Designing a nanobody against a B30.2/SPRY domain

The target is a B30.2/SPRY domain-containing protein from the carp family, Cyprinidae, and the sequence may cover just one domain. The site is mostly loops, including target residues Asp97 to Arg101 and Gly158 to Arg163. All structures and outcomes here are model predictions, not experimental results.

Target sequence: HDNQRLLQSSVFTAPVTLDPDTASNKLQVSEDYTSVEYVEEKLHVSDNPKRLQEGVLASQGFSSGVHCWDVEVGDSNNWTLGVMGEMVNRKKLCKMDPKNRFWCFRNVDGKYKKGTKPISDFDSNERPNVIRLQLDFDKGELRFIEPFRNSSLCTYTGGFPERVFPYFNTGDPDSPLSLFPANKQNI

Starting nanobody: EVQLVESGGGLVQPGGSLRLSCAASGVTDGTYVMGWFRQAPGKGREFVATHFELEGSDRTNYADSVKGRFTISRDNAGNSVYLQMNSLRAEDTAVYYCLFQVYDSEDSDTSYRYWGQGTQVTVSS

Backbone model:
Amino acid sequence: HDNQRLLQSSVFTAPVTLDPDTASNKLQVSEDYTSVEYVEEKLHVSDNPKRLQEGVLASQGFSSGVHCWDVEVGDSNNWTLGVMGEMVNRKKLCKMDPKNRFWCFRNVDGKYKKGTKPISDFDSNERPNVIRLQLDFDKGELRFIEPFRNSSLCTYTGGFPERVFPYFNTGDPDSPLSLFPANKQNI
Amino acid sequence: EVQLVESGGGLVQPGGSLRLSCAASGVTDGTYVMGWFRQAPGKGREFVATHFELEGSDRTNYADSVKGRFTISRDNAGNSVYLQMNSLRAEDTAVYYCLFQVYDSEDSDTSYRYWGQGTQVTVSS
């Protein structure tokens, strides 16, 4: 009741779920499509046109409107979160930047990056364990937010020239990435 | 400064066709995306079609609502983009805006968008 009443003056979004057909052979997606973990030995999965060389996509793509999803990253020091353009060549590695149709916030060996650019390190008590992504496709904005303190971690404002899909990657076998519906955490 | 000149809008019956044109000037460097967005009354500006280069290959992308009916193309010699709109429907009524988007050569996380003034497309019997 109260969750829907509080959100009636804002945009409602459907839950984001992972598409295991897009997952690289180093990523195991959970049976309920809400978490992904890195595995040391390659999985025996079918080759298909949708499968990425690295990472995994949500099943939902966006070309309009406002969308929000929360990701638990825990204590992991190796992850990438953001959105990926629909027409990216899924069989080729590239720089994780908007020119290559990635709009990402990353933790690379404990160092935070906006795409390819390092950003200031956080103190250990400021490190995010949960990251909220807010996509406003119409305004061309993607925000990364620490939802407990409601503090901005990084923001893209340059717009999206195509449909984008939520993108996830992890290289930490001990800390999976887990999805939450954003609306439930606001209650 | 980048300037965009749109043309080709108008009034057309359902099932008809229009061709929109957009010429960009004042741009000499960078990686470019050219395309079309539209805004119907009371709605936000929505993606229609783009023409862009990715990994050395030209690519096109379309909103689902226009796929198969609209075709975007580019002048090989210049900075012009076209939108051929066939099988027009009442829901295609909108102001169509030319988009020119450039990515910063030194800061790959930064891009700039330039918009035209818009051209009205009205589909009415």

Numbering runs sequentially along each chain, with no antibody scheme. Each round makes one change to the parent sequence, the best nanobody so far.

Problem: Glu55 in the binder's CDR2 only grazes target Asn89 and Lys92. What does Glu55→Asp do to the interaction?

Solution: Nothing notable; the predicted interaction holds, and the parent sequence stays. The shorter acid brushes the same residues, so its length probably matters little here.

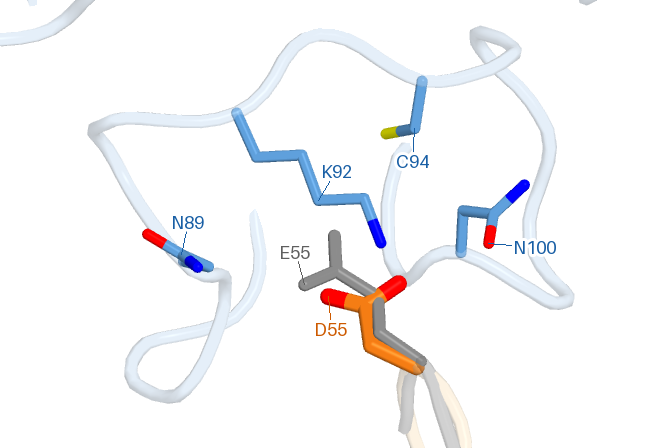
Glu55→Asp near target Asn89 and Lys92, with the old side chain gray, the new one orange and target residues blue. Each close-up shows one of several predicted models, with close polar atoms joined by dashes; the text goes by what most predictions agree on, which may be fewer bonds.

Problem: Gln101 in the binder's CDR3 hydrogen-bonds to the backbone of target Gly158 and Gly159. Is the Gln101→Ile variant a poorer binder than the parent sequence?

Solution: No, it is predicted to bind better, and it becomes the parent sequence. Isoleucine gives up those bonds and rests against target Gly159. Glycine leaves its backbone exposed, offering a flat surface that may suit a nonpolar side chain.

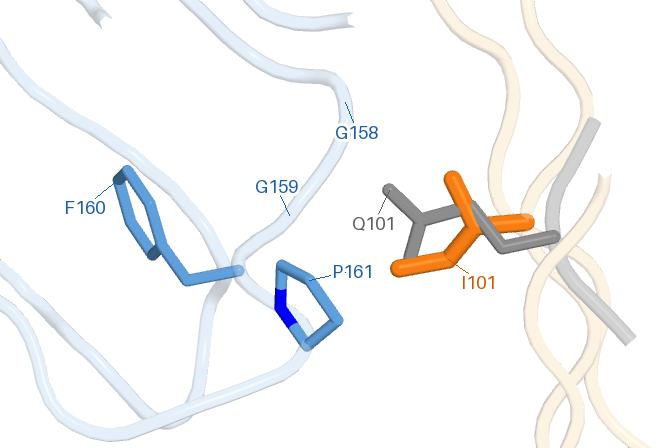
Gln101→Ile beside target Gly158, Gly159, Phe160 and Pro161.

Problem: Binder Ser108, in CDR3, lies against target Asp97 and hydrogen-bonds to it. Does Ser108→Asp strengthen or weaken the complex?

Solution: Neither, in the model, so serine stays. Aspartate forms a salt bridge with target Lys95 but also sits against the negative Asp97. Attraction and repulsion may cancel.

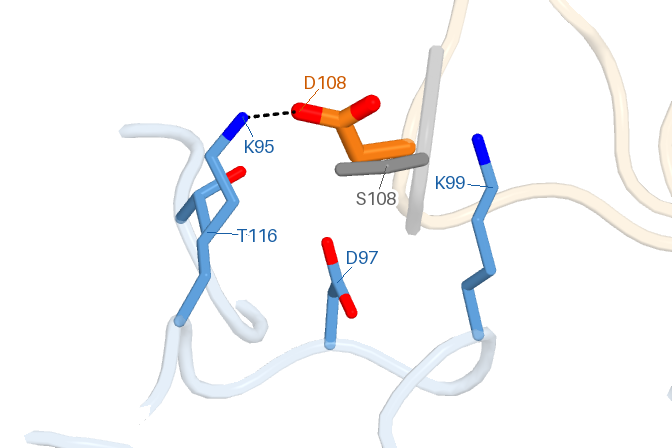
Ser108→Asp near target Lys95 and Asp97.

Problem: Binder Ser108 still has its hydrogen bond to target Asp97. If the Ser108→Pro variant were made, would it lose grip?

Solution: No, its grip is expected to stay about the same, and the change is not kept. Proline contacts target Asp97 without the hydrogen bond, which suggests that the bond is dispensable.

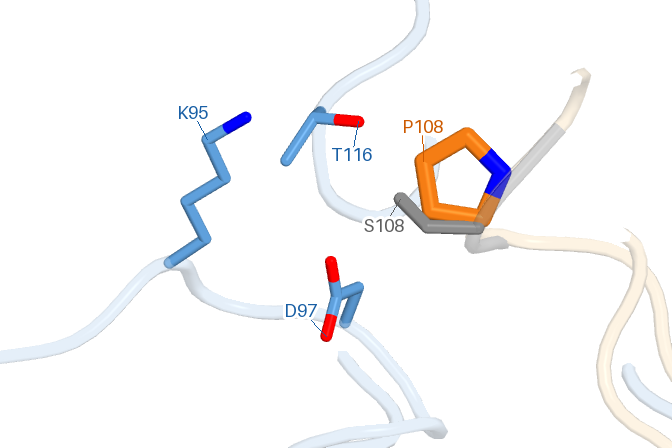
Ser108→Pro near target Asp97 and Thr116.

Problem: With Ile101 in the binder, its Glu55 now touches and hydrogen-bonds to target Asn89. Is binding preserved in the Glu55→Asp variant?

Solution: Yes, predicted binding is essentially preserved, and glutamate stays. Aspartate trades that contact for a salt bridge with target Lys92, apparently an even exchange.

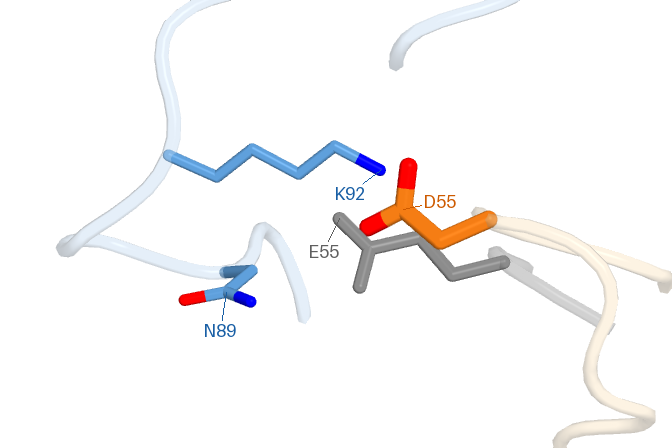
Glu55→Asp with target Asn89 and Lys92.

Problem: Binder Ser108 meets target Asp97 through a small polar side chain. What does Ser108→Gly do to the interaction?

Solution: It loosens the modelled interaction and is dropped. Glycine makes a backbone hydrogen bond with target Lys99 but leaves Asp97, which serine, aspartate and proline all touch. Binder Ile101 and Tyr103 also lose contacts, so added flexibility may unsettle CDR3.

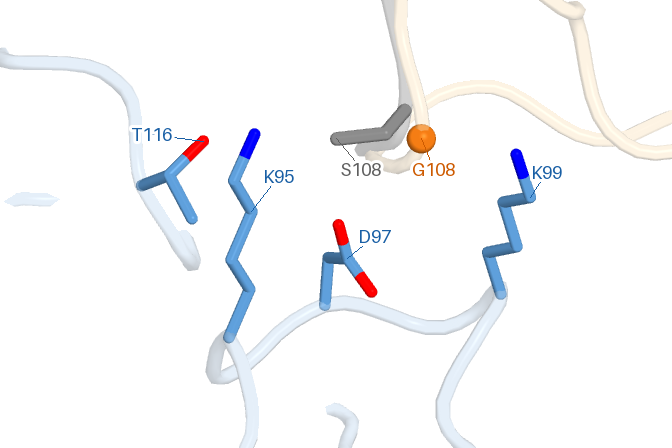
Ser108→Gly near target Asp97 and Lys99.

Problem: Tyr103 in the binder's CDR3 sits against target Pro98, Lys99 and Arg101, hydrogen-bonding to the arginine. Is the Tyr103→Phe variant a poorer binder?

Solution: No, it is predicted to be equivalent, and tyrosine stays. Phenylalanine touches the same residues without the hydrogen bond, so the ring seems to matter more than the hydroxyl.

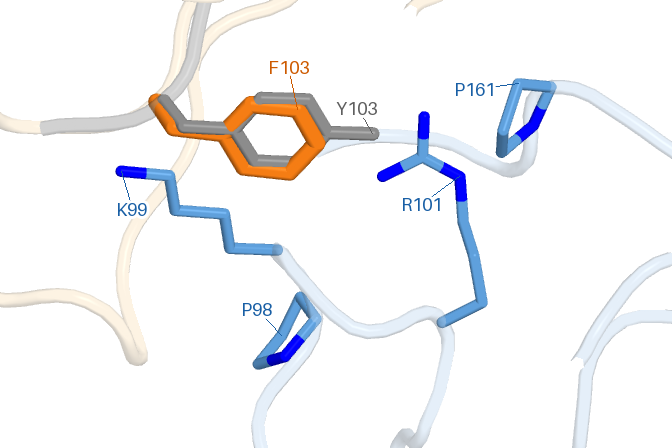
Tyr103→Phe against target Pro98, Lys99 and Arg101.

Problem: Binder Asp109, in CDR3, contacts target Gly115 and Thr116, hydrogen-bonding to the threonine's backbone and side chain. Does Asp109→Gly strengthen or weaken the complex?

Solution: It weakens the predicted complex and is set aside. Glycine only skims target Pro98, Lys114 and Tyr156. Losing the carboxylate probably removes an anchor for the binder's loop.

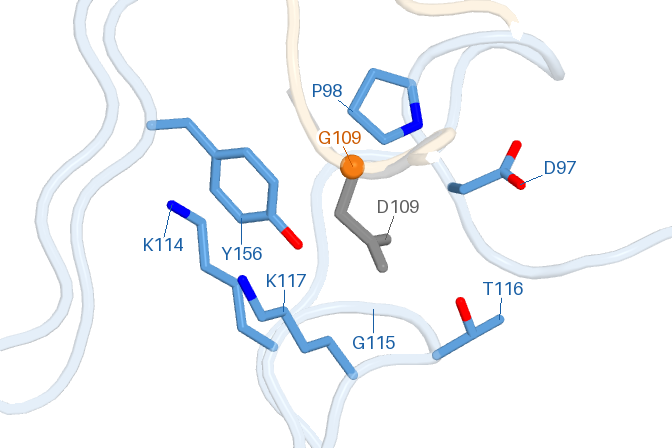
Asp109→Gly near target Pro98, Lys114, Gly115, Thr116 and Tyr156.

Problem: Binder Ile101 rests on target Gly159. If the Ile101→Leu variant were made, would it lose grip?

Solution: Yes, its grip is expected to loosen, so isoleucine stays. Leucine reaches target Pro161 as well as Gly159, and the contacts do not explain the decline. Isoleucine branches closer to the backbone, which may steady the binder here.

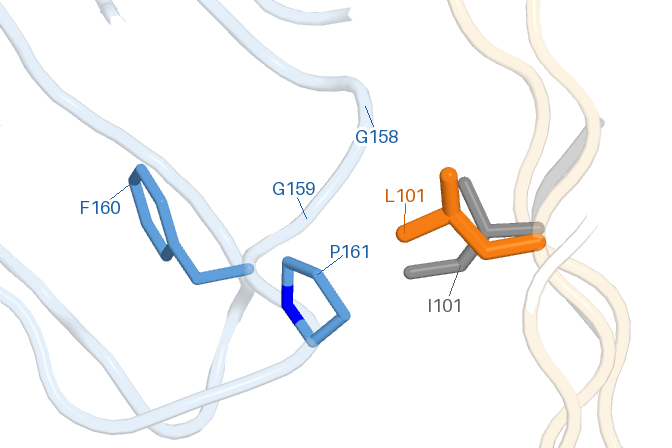
Ile101→Leu beside target Gly159 and Pro161.

Problem: Arg113 in the binder's CDR3 touches target Lys139 and Gly159 and hydrogen-bonds to the Lys139 backbone. Is binding preserved in the Arg113→Tyr variant?

Solution: No, predicted binding is reduced, and arginine stays. Tyrosine lies on target Gly158 and Gly159 but loses the hydrogen bond. Arginine's long, flexible side chain is probably better at reaching backbone carbonyls.

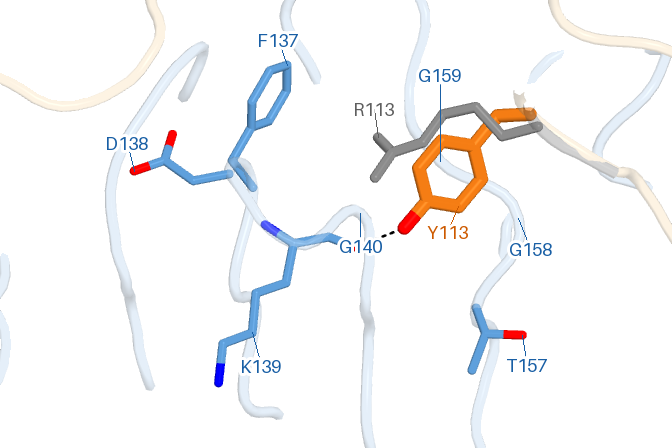
Arg113→Tyr near target Lys139, Gly158 and Gly159.

Problem: Leu54 in the binder's CDR2 leans on target Met87 and Arg101. What does Leu54→Lys do to the interaction?

Solution: It greatly tightens the predicted interaction, giving a new parent sequence. Lysine hydrogen-bonds to target Asn100. In the binder's framework, Arg45 and Phe47 also gain backbone hydrogen bonds with target Asp138 and Ser63, respectively. The gain may therefore reflect a better seating of the whole nanobody as well as the local bond.

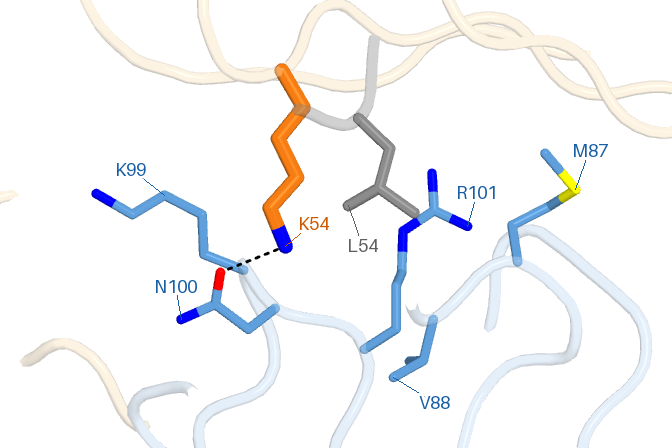
Leu54→Lys near target Met87, Asn100 and Arg101.

Problem: Binder Tyr103 now lies against target Pro98 and Lys99. Is the Tyr103→Glu variant a poorer binder?

Solution: Yes, a far poorer one in the model, and it is discarded. Glutamate forms a salt bridge with target Lys99 but loses the close fit that tyrosine and phenylalanine share. Charge pairing apparently cannot replace a ring against proline and lysine's carbon chain.

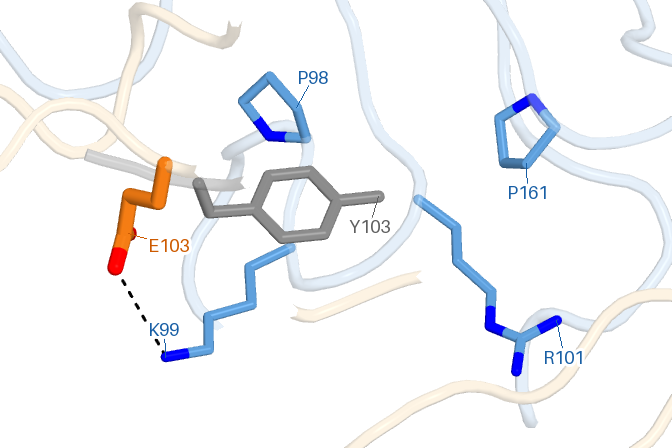
Tyr103→Glu near target Pro98 and Lys99.

Problem: Thr50 in the binder's CDR2 hydrogen-bonds to the backbone of target Pro161. Does Thr50→Val strengthen or weaken the complex?

Solution: It sharply weakens the predicted complex, so threonine stays. Valine touches target Pro161 but cannot make the bond. Because the two side chains are so alike in shape, the hydroxyl is the likely difference.

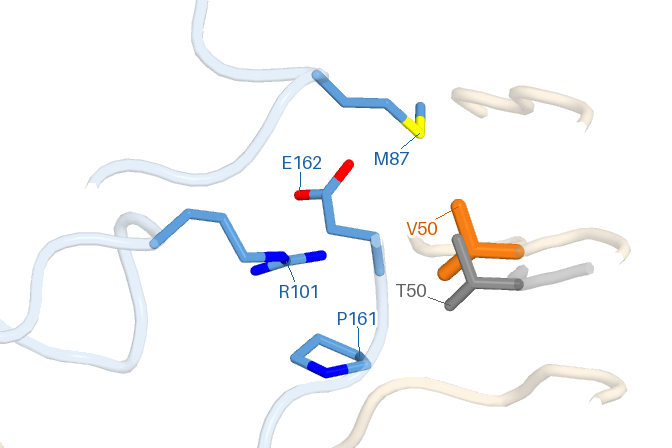
Thr50→Val beside target Pro161 and Glu162.

Problem: With Lys54 in the binder, its Ile101 now contacts target Gly159, Phe160 and Pro161. If the Ile101→Leu variant were made here, would it lose grip?

Solution: Yes, the modelled grip loosens again, and isoleucine stays. Leucine keeps target Gly159 and Pro161 but misses Phe160. A decline in both parent sequences suggests that shape matters here beyond being nonpolar.

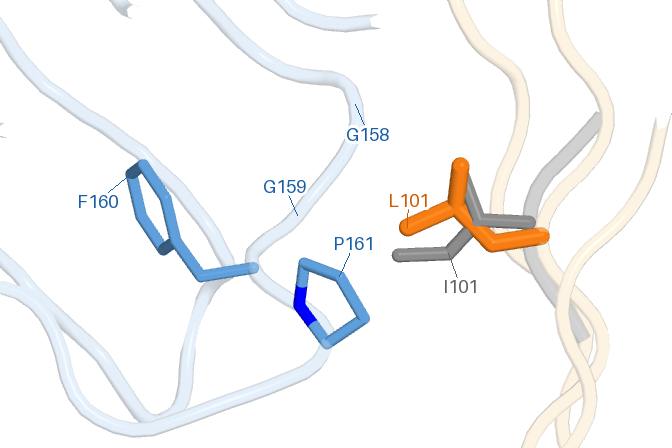
Ile101→Leu against target Gly159, Phe160 and Pro161.

Problem: Binder Asp109 still holds target Gly115 and Thr116, and now also hydrogen-bonds to the Lys117 backbone. Is binding preserved in the Asp109→Leu variant?

Solution: No, predicted binding is greatly reduced, and aspartate stays. Leucine presses against target Asp97, Lys114 and Lys117 without any of aspartate's hydrogen bonds. As with glycine, the missing hydrogen-bond acceptor is the likely cause.

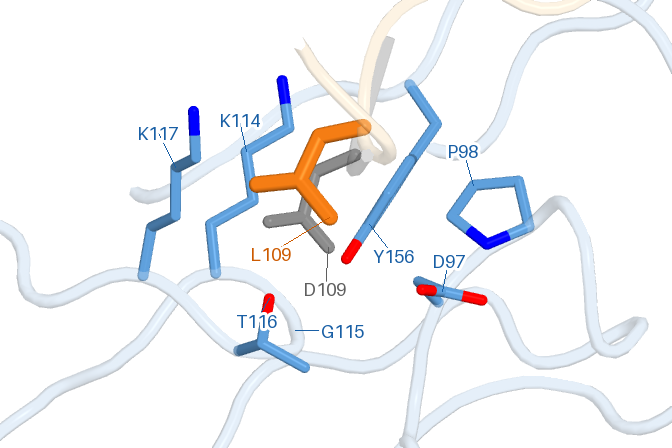
Asp109→Leu near target Asp97, Lys114, Thr116 and Lys117.

The best design overall carries Gln101→Ile and Leu54→Lys. It is predicted to bind far better than the starting nanobody, with a confidently modelled interface.

Final nanobody: EVQLVESGGGLVQPGGSLRLSCAASGVTDGTYVMGWFRQAPGKGREFVATHFEKEGSDRTNYADSVKGRFTISRDNAGNSVYLQMNSLRAEDTAVYYCLFIVYDSEDSDTSYRYWGQGTQVTVSS

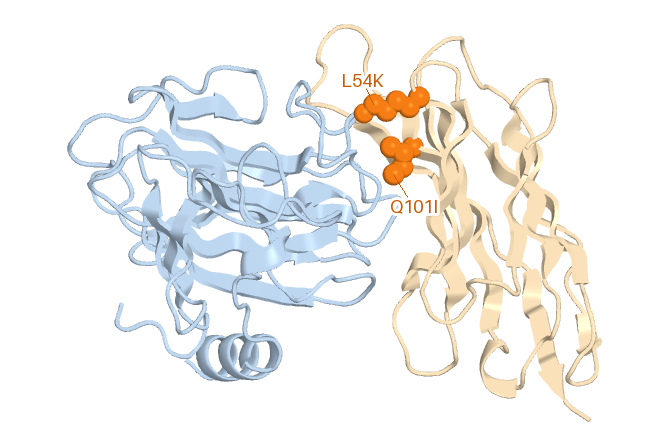
The whole final complex, with the target pale blue, the binder pale orange and the side chains that differ from the start as orange spheres.

So what does this target want? Along its Gly159 to Pro161 stretch, the predictions favor isoleucine at binder position 101 and a threonine hydroxyl at 50. They favor an aromatic ring at binder position 103 against target Pro98 and Lys99, and lysine at 54 reaching target Asn100. They also favor polar side chains that bond to the target's backbone: binder Asp109 at target Thr116 and Lys117, and binder Arg113 at target Phe137 to Lys139.

Binder position 55 accepts either acid, and 108 accepts serine, aspartate or proline. The predictions argue against glycine at binder positions 108 and 109, leucine at 101 and 109, valine at 50, tyrosine at 113, and trading the ring at 103 for glutamate's salt bridge.